The target is a DUF2283 domain-containing protein from Methanobacterium.

Target sequence: MDKTFKMDKDYDVQNDVLYLRIKDDYKYKESIEIEDNIIVDLDVNYRPVALEIVEATSILDVSKFSLKKLIKWDMYIKIDEDSIRINASFIVPVRHRKVEKPITAKTMNDINLPNMQTHYDLATA

Starting minibinder sequence: NTVKIDLYFSKAGLLSKYLIDKKTGKIIDEEFDYIIDPKYKKQEQRVEVIIEFKKMVKELKEMGIKVDKQNLKKHLRKLLKIVMENN

A model of the two together, with the target as the first chain:
Amino acid sequence: MDKTFKMDKDYDVQNDVLYLRIKDDYKYKESIEIEDNIIVDLDVNYRPVALEIVEATSILDVSKFSLKKLIKWDMYIKIDEDSIRINASFIVPVRHRKVEKPITAKTMNDINLPNMQTHYDLATA
Amino acid sequence: NTVKIDLYFSKAGLLSKYLIDKKTGKIIDEEFDYIIDPKYKKQEQRVEVIIEFKKMVKELKEMGIKVDKQNLKKHLRKLLKIVMENN
Repeated sequence: MDKTFKMDKDYDVQNDVLYLRIKDDYKYKESIEIEDNIIVDLDVNYRPVALEIVEATSILDVSKFSLKKLIKWDMYIKIDEDSIRINASFIVPVRHRKVEKPITAKTMNDINLPNMQTHYDLATA
Repeated sequence: NTVKIDLYFSKAGLLSKYLIDKKTGKIIDEEFDYIIDPKYKKQEQRVEVIIEFKKMVKELKEMGIKVDKQNLKKHLRKLLKIVMENN
């Protein structure tokens, strides 16, 4: 059974950058851009350990206020021989309700990362 | 038939000098200089690098250059590695 990693959120409101990183300590190795403005950090074992979304309100189609109050983040990363895929969903407040937004991103595995699949969600207080 | 762009990363203390081929949309030459000691957190440095590199790509497109996305992704990846591996 794959371990689910808990992530901490850090939203840089002024620069509109959403940063999610695992709570565990890790040694950074490399960053890869999956799609425009979606960047994944890898540790020395090529395990995905952080996600950074630049121009986050535009990419995610939500307001800054909604991102500041992120309720839930659920993400699945799968790396196989051909591709690196991210499937995520997040829940934010919009007016009087909670809105769920899906995210998908995909790129070629052109640097031969090891096959893996890993699940992440937002850390609770 | 080339464009030269210098990117100054004051938070990272880094200058990147790029030569871009207008026909291929590729960075064909690059040079890096360290200009000041970085005094910002690593996350602030990487945000600066990503934003400024993306602005360069946008400027190239506005100049009518058909950029080579795979080439530019490789150079951004190299640049982020430089920033994250410097203390």

However plausible they seem, the structures and binding effects described here are all computed predictions, not measurements.

Q: What does R77->E, in the binder's second helix, do to the starting design?

A: It brings a predicted gain, and the variant becomes the incumbent, the design on which further substitutions are made. R77 lies against target E30 and S31, forming a salt bridge with E30. The glutamate instead rests on target I32 and hydrogen-bonds to the backbone of E33. Binder K54 also gains contact with target N37, while binder K73 gives up hydrogen bonds to target T107 and the E33 backbone. The new arrangement apparently outweighs the lost bonds.

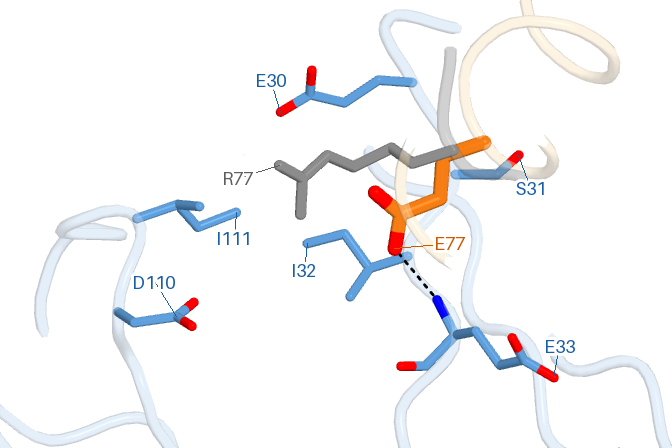
R77->E, with the old side chain gray, the new one orange, and target E30, S31, I32 and E33 among the residues in blue. The close-ups each come from a single predicted structure, whose polar contacts are dashed; the discussion ignores those that don't recur across predictions.

Q: What happens with E77->P at the same position?

A: Predicted binding is greatly reduced, and the variant cannot be placed reliably on the target. Proline lacks the backbone NH that a helix uses for hydrogen bonding, so it probably distorts the second helix as well as removing the glutamate's contacts. E77 stays.

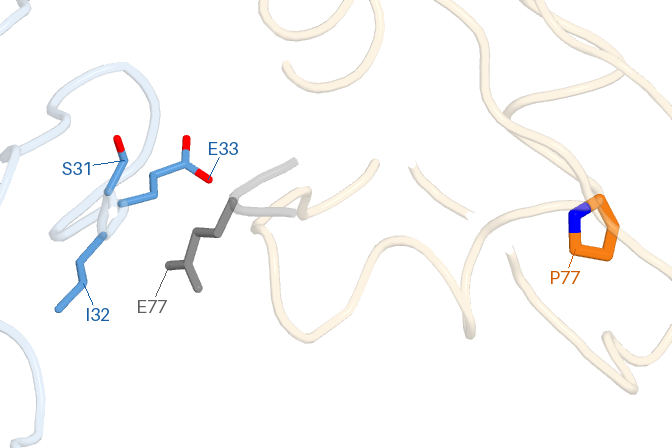
E77->P, overlaid on the incumbent's pose, beside target S31, I32 and E33.

Q: How does E85->N, near the end of the binder's second helix, fare?

A: Predicted binding is essentially unchanged, so E85 is kept. The glutamate only grazes target K29, and the asparagine only grazes target Y28, suggesting a peripheral position. Binder K54 loses its contact with target N37 at no evident cost.

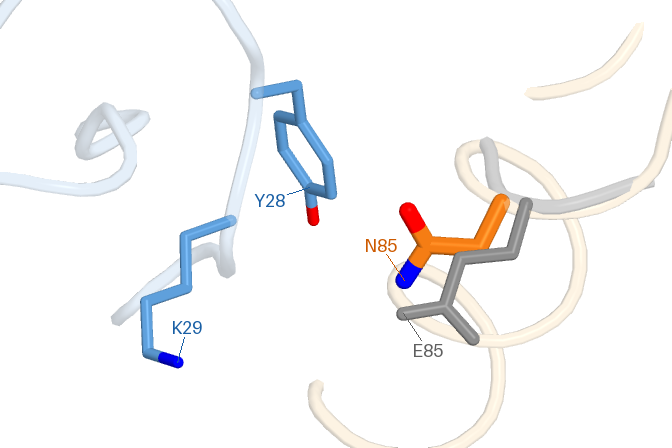
E85->N near target Y28 and K29.

Q: What comes of Q43->R/Q70->N, one substitution in each binder helix?

A: Predicted binding is improved, and both enter the incumbent. Like the glutamine before it, R43 sits against target Y19, but its positive charge adds salt bridges to target D10 and E52. Nearby, binder R46 now presses against E52 too. N70 has no stable contact, whereas Q70 hydrogen-bonds to target D110. The new salt bridges are the likelier source of the gain, though this step cannot separate the two substitutions.

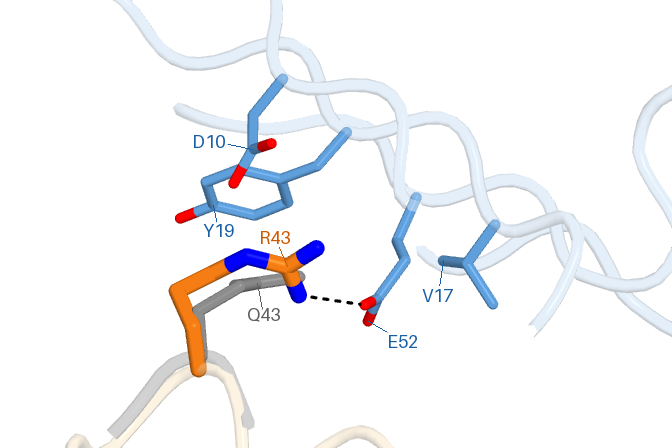
Q43->R with target D10, V17, Y19 and E52.

Q: What is the effect of L76->E in the binder's second helix?

A: The result is a large predicted loss, with no dependable model of the complex, and L76 stays. The leucine only brushes target E33, so its direct contact explains little. A glutamate may be repelled by E33, or the leucine may be needed to support the binder's own fold.

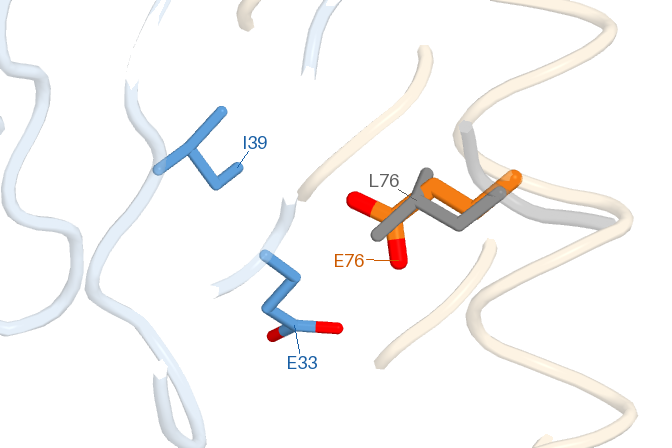
L76->E, overlaid on the incumbent's pose, near target E33 and I39.

Q: And V47->H, in the binder's first helix?

A: Predicted binding is reduced, so the valine remains. V47 nestles against target N15 and V17. Histidine keeps the V17 contact and hydrogen-bonds to target D12 and E52, but binder R43 loses its salt bridge to E52 while settling against target D10. The larger ring seems to compete with R43, gaining hydrogen bonds at the expense of a more useful charge pair.

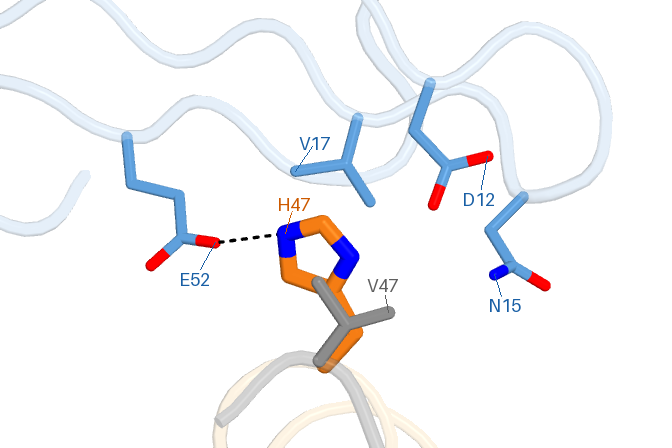
V47->H among target D12, N15, V17 and E52.

Q: What does M84->N do, late in the binder's second helix?

A: It leaves predicted binding about the same, and the incumbent stands. The smaller, polar asparagine lies against target Y28 just as methionine does. Binder R46 loses its close packing against target E52, with little apparent consequence.

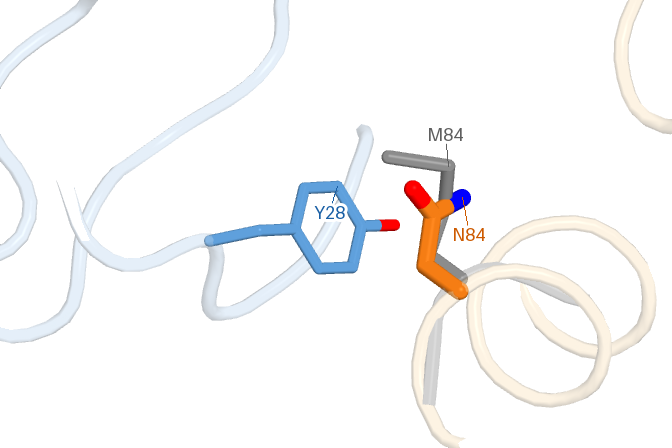
M84->N beside target Y28.

Q: How about M84->I instead?

A: This step gives a predicted loss and is dropped. Isoleucine also meets target Y28, while binder K81 gains a hydrogen bond to the backbone of target K29 and binder R46 loses one to target S31. A side chain branched next to the backbone may fit less comfortably here, but the contacts offer no clear cause.

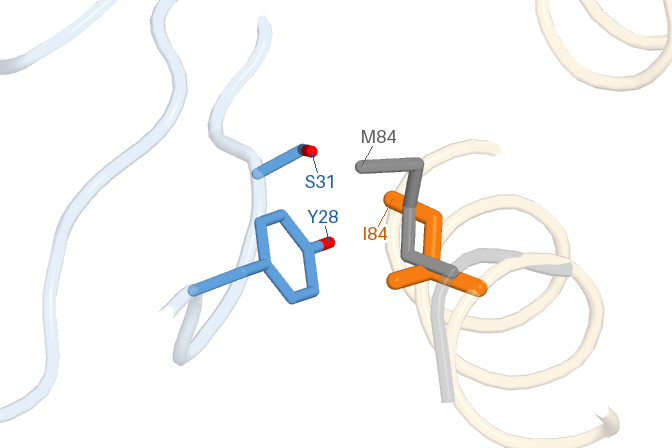
M84->I with target Y28 and S31.

Q: Back in the binder's first helix, what follows from R43->H?

A: A predicted loss follows, and R43 is retained. Histidine makes only glancing contact with target D10, giving up the salt bridges to D10 and E52 and the contact with Y19. Shorter and mostly uncharged at neutral pH, it is probably a poor match for this acidic patch.

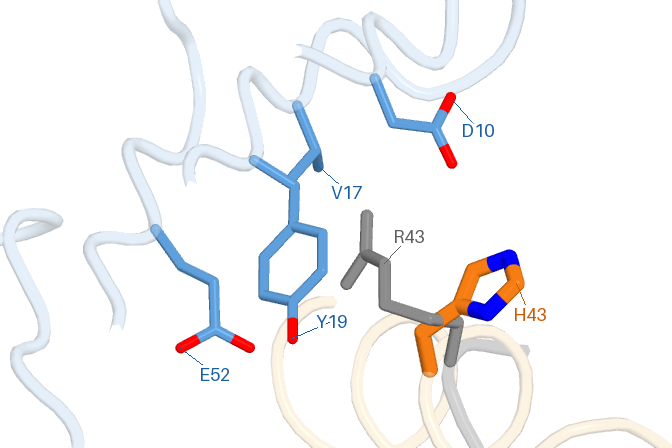
R43->H with target D10, V17, Y19 and E52.

Q: How does the design respond to L80->I in its second helix?

A: Predicted binding is improved, and I80 joins the incumbent. Both isomers rest on target S31 and I39, so the contacts do not explain the gain, although a subtly better fit is possible. Binder R46 loses its hydrogen bond to target S31 here too, which suggests that this bond alone does not account for the M84->I result.

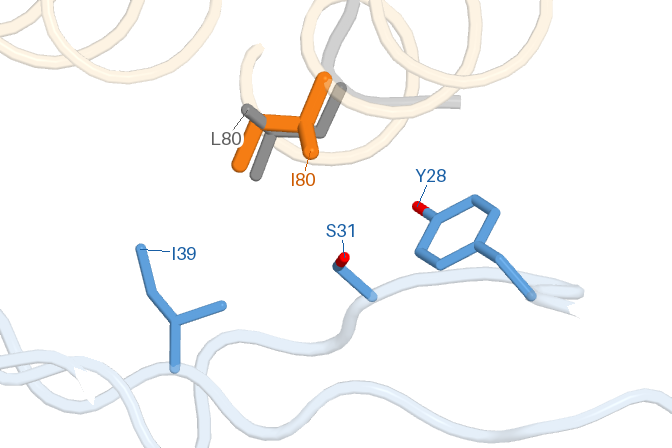
L80->I with target Y28, S31 and I39.

Q: What about R43->S in the binder's first helix?

A: Predicted binding is reduced, and the arginine stays. Serine holds no lasting contact with the target, where arginine reaches D10, E52 and Y19. Taken with the glutamine and histidine variants, this suggests that the position rewards both length and positive charge.

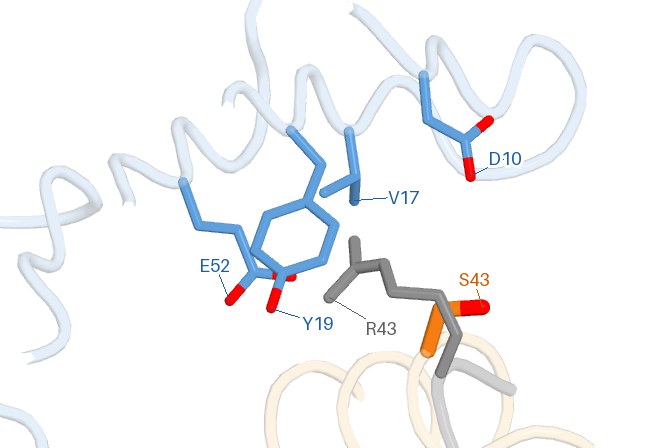
R43->S with target D10, V17, Y19 and E52.

Q: One turn along that helix, what does R46->D do?

A: It causes a large predicted loss and is discarded. R46 forms salt bridges with target D41 and E52, whereas the aspartate variant finds no convincing placement. Reversing the charge would remove both bridges and probably set acid against acid.

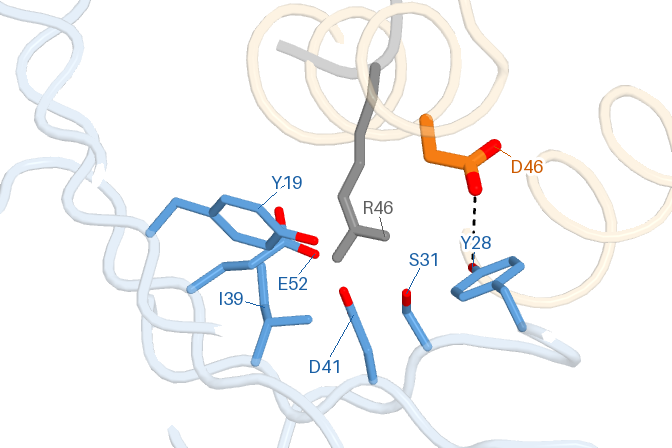
R46->D, overlaid on the incumbent's pose, with target residues including Y19, D41 and E52.

Q: Where does K73->L, in the binder's second helix, lead?

A: Predicted binding is sharply reduced, so K73 is kept. Either side chain lies against target E33, but leucine offers that acid no positive charge. Elsewhere, binder K58 loses a salt bridge to target E55. Weaker electrostatic attraction may contribute, though the local contacts hardly explain so large an effect.

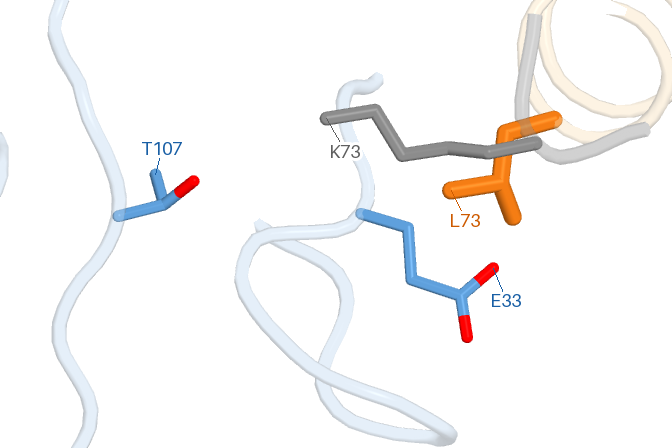
K73->L near target E33 and T107.

Q: What happens when both binder helices change, with K54->L/K73->R?

A: The pair produces a large predicted loss, and neither is adopted. K54 forms a salt bridge with target E33, hydrogen-bonds to N37, and lies along N37 and V54. Leucine retains only the contact with target V54. R73 still touches target E33 as the lysine does, so suspicion falls on the lost polar contacts of K54, although neither substitution is tested alone.

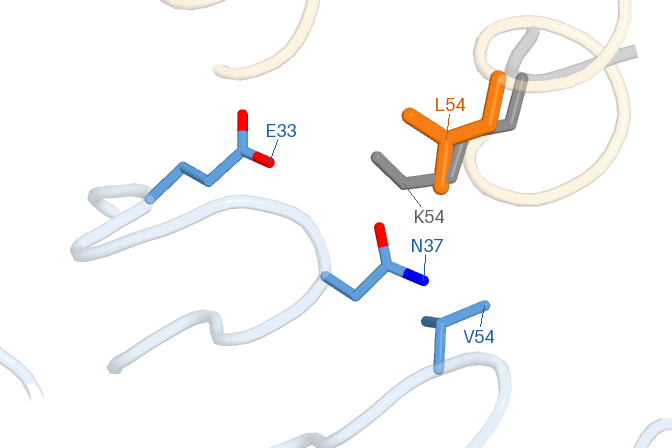
K54->L with target E33, N37 and V54.

Q: How does K81->F, in the binder's second helix, turn out?

A: Predicted binding is about level, and the incumbent keeps K81. The lysine sits near another positive charge, target K29. Phenylalanine removes that pairing but only skims target Y28 and K29, and binder I51 loses contact with target N15. Any relief from repulsion appears small or offset.

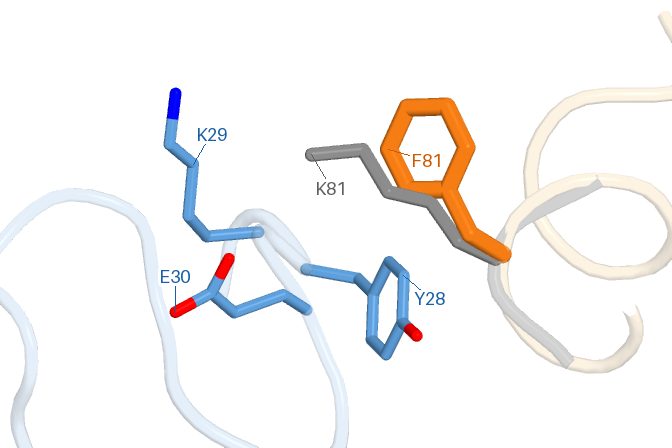
K81->F near target Y28, K29 and E30.

Q: Returning to binder position 84, what does M84->L bring?

A: It brings a large predicted loss, so methionine stays. Leucine preserves the contact with target Y28, yet binder R43 loses its salt bridge to target E52 and binder I50 parts from target V54. With asparagine tolerated and isoleucine disfavored, hydrophobicity does not seem to be the requirement. Bulky, branched aliphatic groups may instead shift how the binder sits.

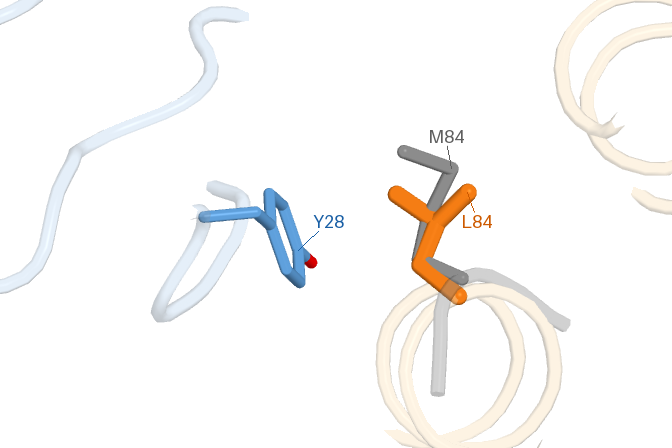
M84->L beside target Y28.

Q: What is the outcome of R46->T in the binder's first helix?

A: Predicted binding is greatly reduced, no trustworthy bound arrangement emerges, and R46 remains. Threonine is neutral, so the repulsion proposed for aspartate cannot explain both results. Losing the arginine's salt bridges to target D41 and E52 is the likely common cause.

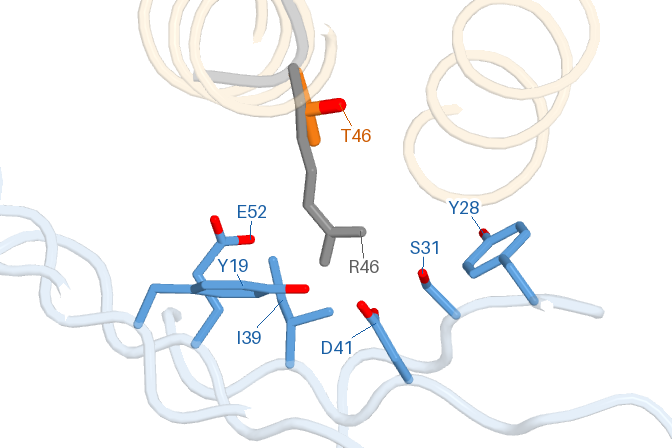
R46->T, overlaid on the incumbent's pose, with target residues including Y19, D41 and E52.

Q: And K54->L/K81->V, in the binder's first and second helices?

A: This is a large predicted loss, with the binder's placement left uncertain, and the incumbent stands. Leucine cannot reproduce the polar bonds from K54 to target E33 and N37. Both pairs containing K54->L fare badly, while position 81 tolerates phenylalanine, which points toward K54. Valine is a poor helix former, however, and may share the blame.

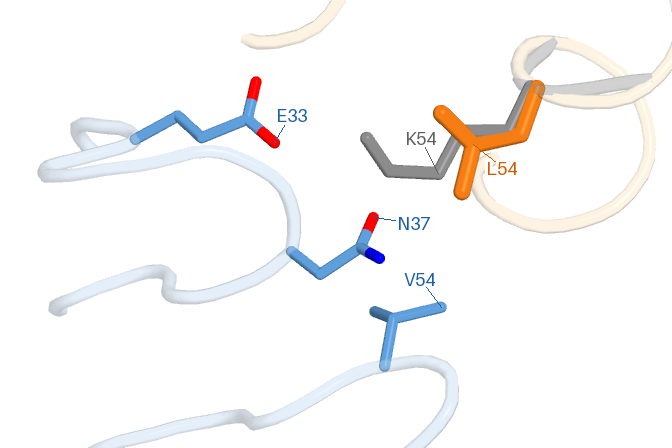
K54->L, overlaid on the incumbent's pose, with target E33, N37 and V54.

Q: Which design comes out best overall?

A: The one carrying Q43->R/Q70->N/R77->E/L80->I, which shows a large predicted gain over the start and has a confidently modelled interface.

Final sequence: NTVKIDLYFSKAGLLSKYLIDKKTGKIIDEEFDYIIDPKYKKREQRVEVIIEFKKMVKELKEMGIKVDKNNLKKHLEKLIKIVMENN

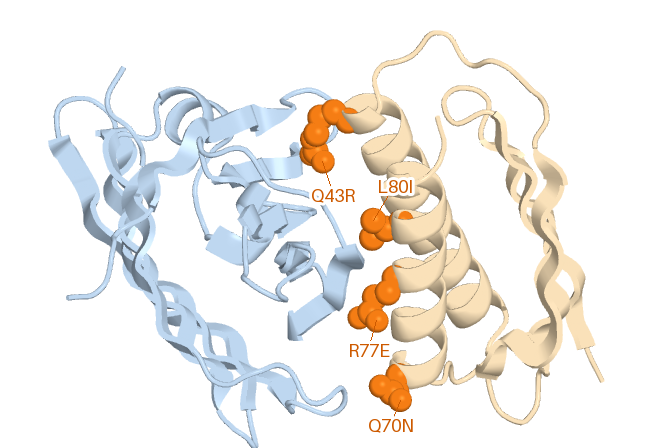
The final complex, with the target pale blue, the binder pale orange, and side chains that differ from the start as orange spheres.

Q: What does this target want from a binder?

A: The predictions favor long, positive side chains facing its acidic residues. In the binder's first helix, R43 pairs with target D10 and E52, R46 with D41 and E52, and K54 with E33. In the second, lysine is preferred to leucine at position 73, also beside target E33. Binder K58 and K69 add modelled salt bridges to target E55 and D36, though neither is varied.

Between the charges, the predictions favor compact nonpolar contacts: binder V47 on target N15 and V17, and binder I80 on target S31 and I39, accompanied by the untested binder I50 and I51. Positive charge is not preferred everywhere, since binder position 77 does better with glutamate, lying along target S31 and I32 and bonding to the E33 backbone. Against target Y28, binder position 84 accepts methionine or asparagine, while positions 81 and 85 show some latitude.

The predictions argue against shortening or neutralizing the key basic residues, and against placing histidine at binder position 47, glutamate at 76, proline at 77, or leucine or isoleucine at 84.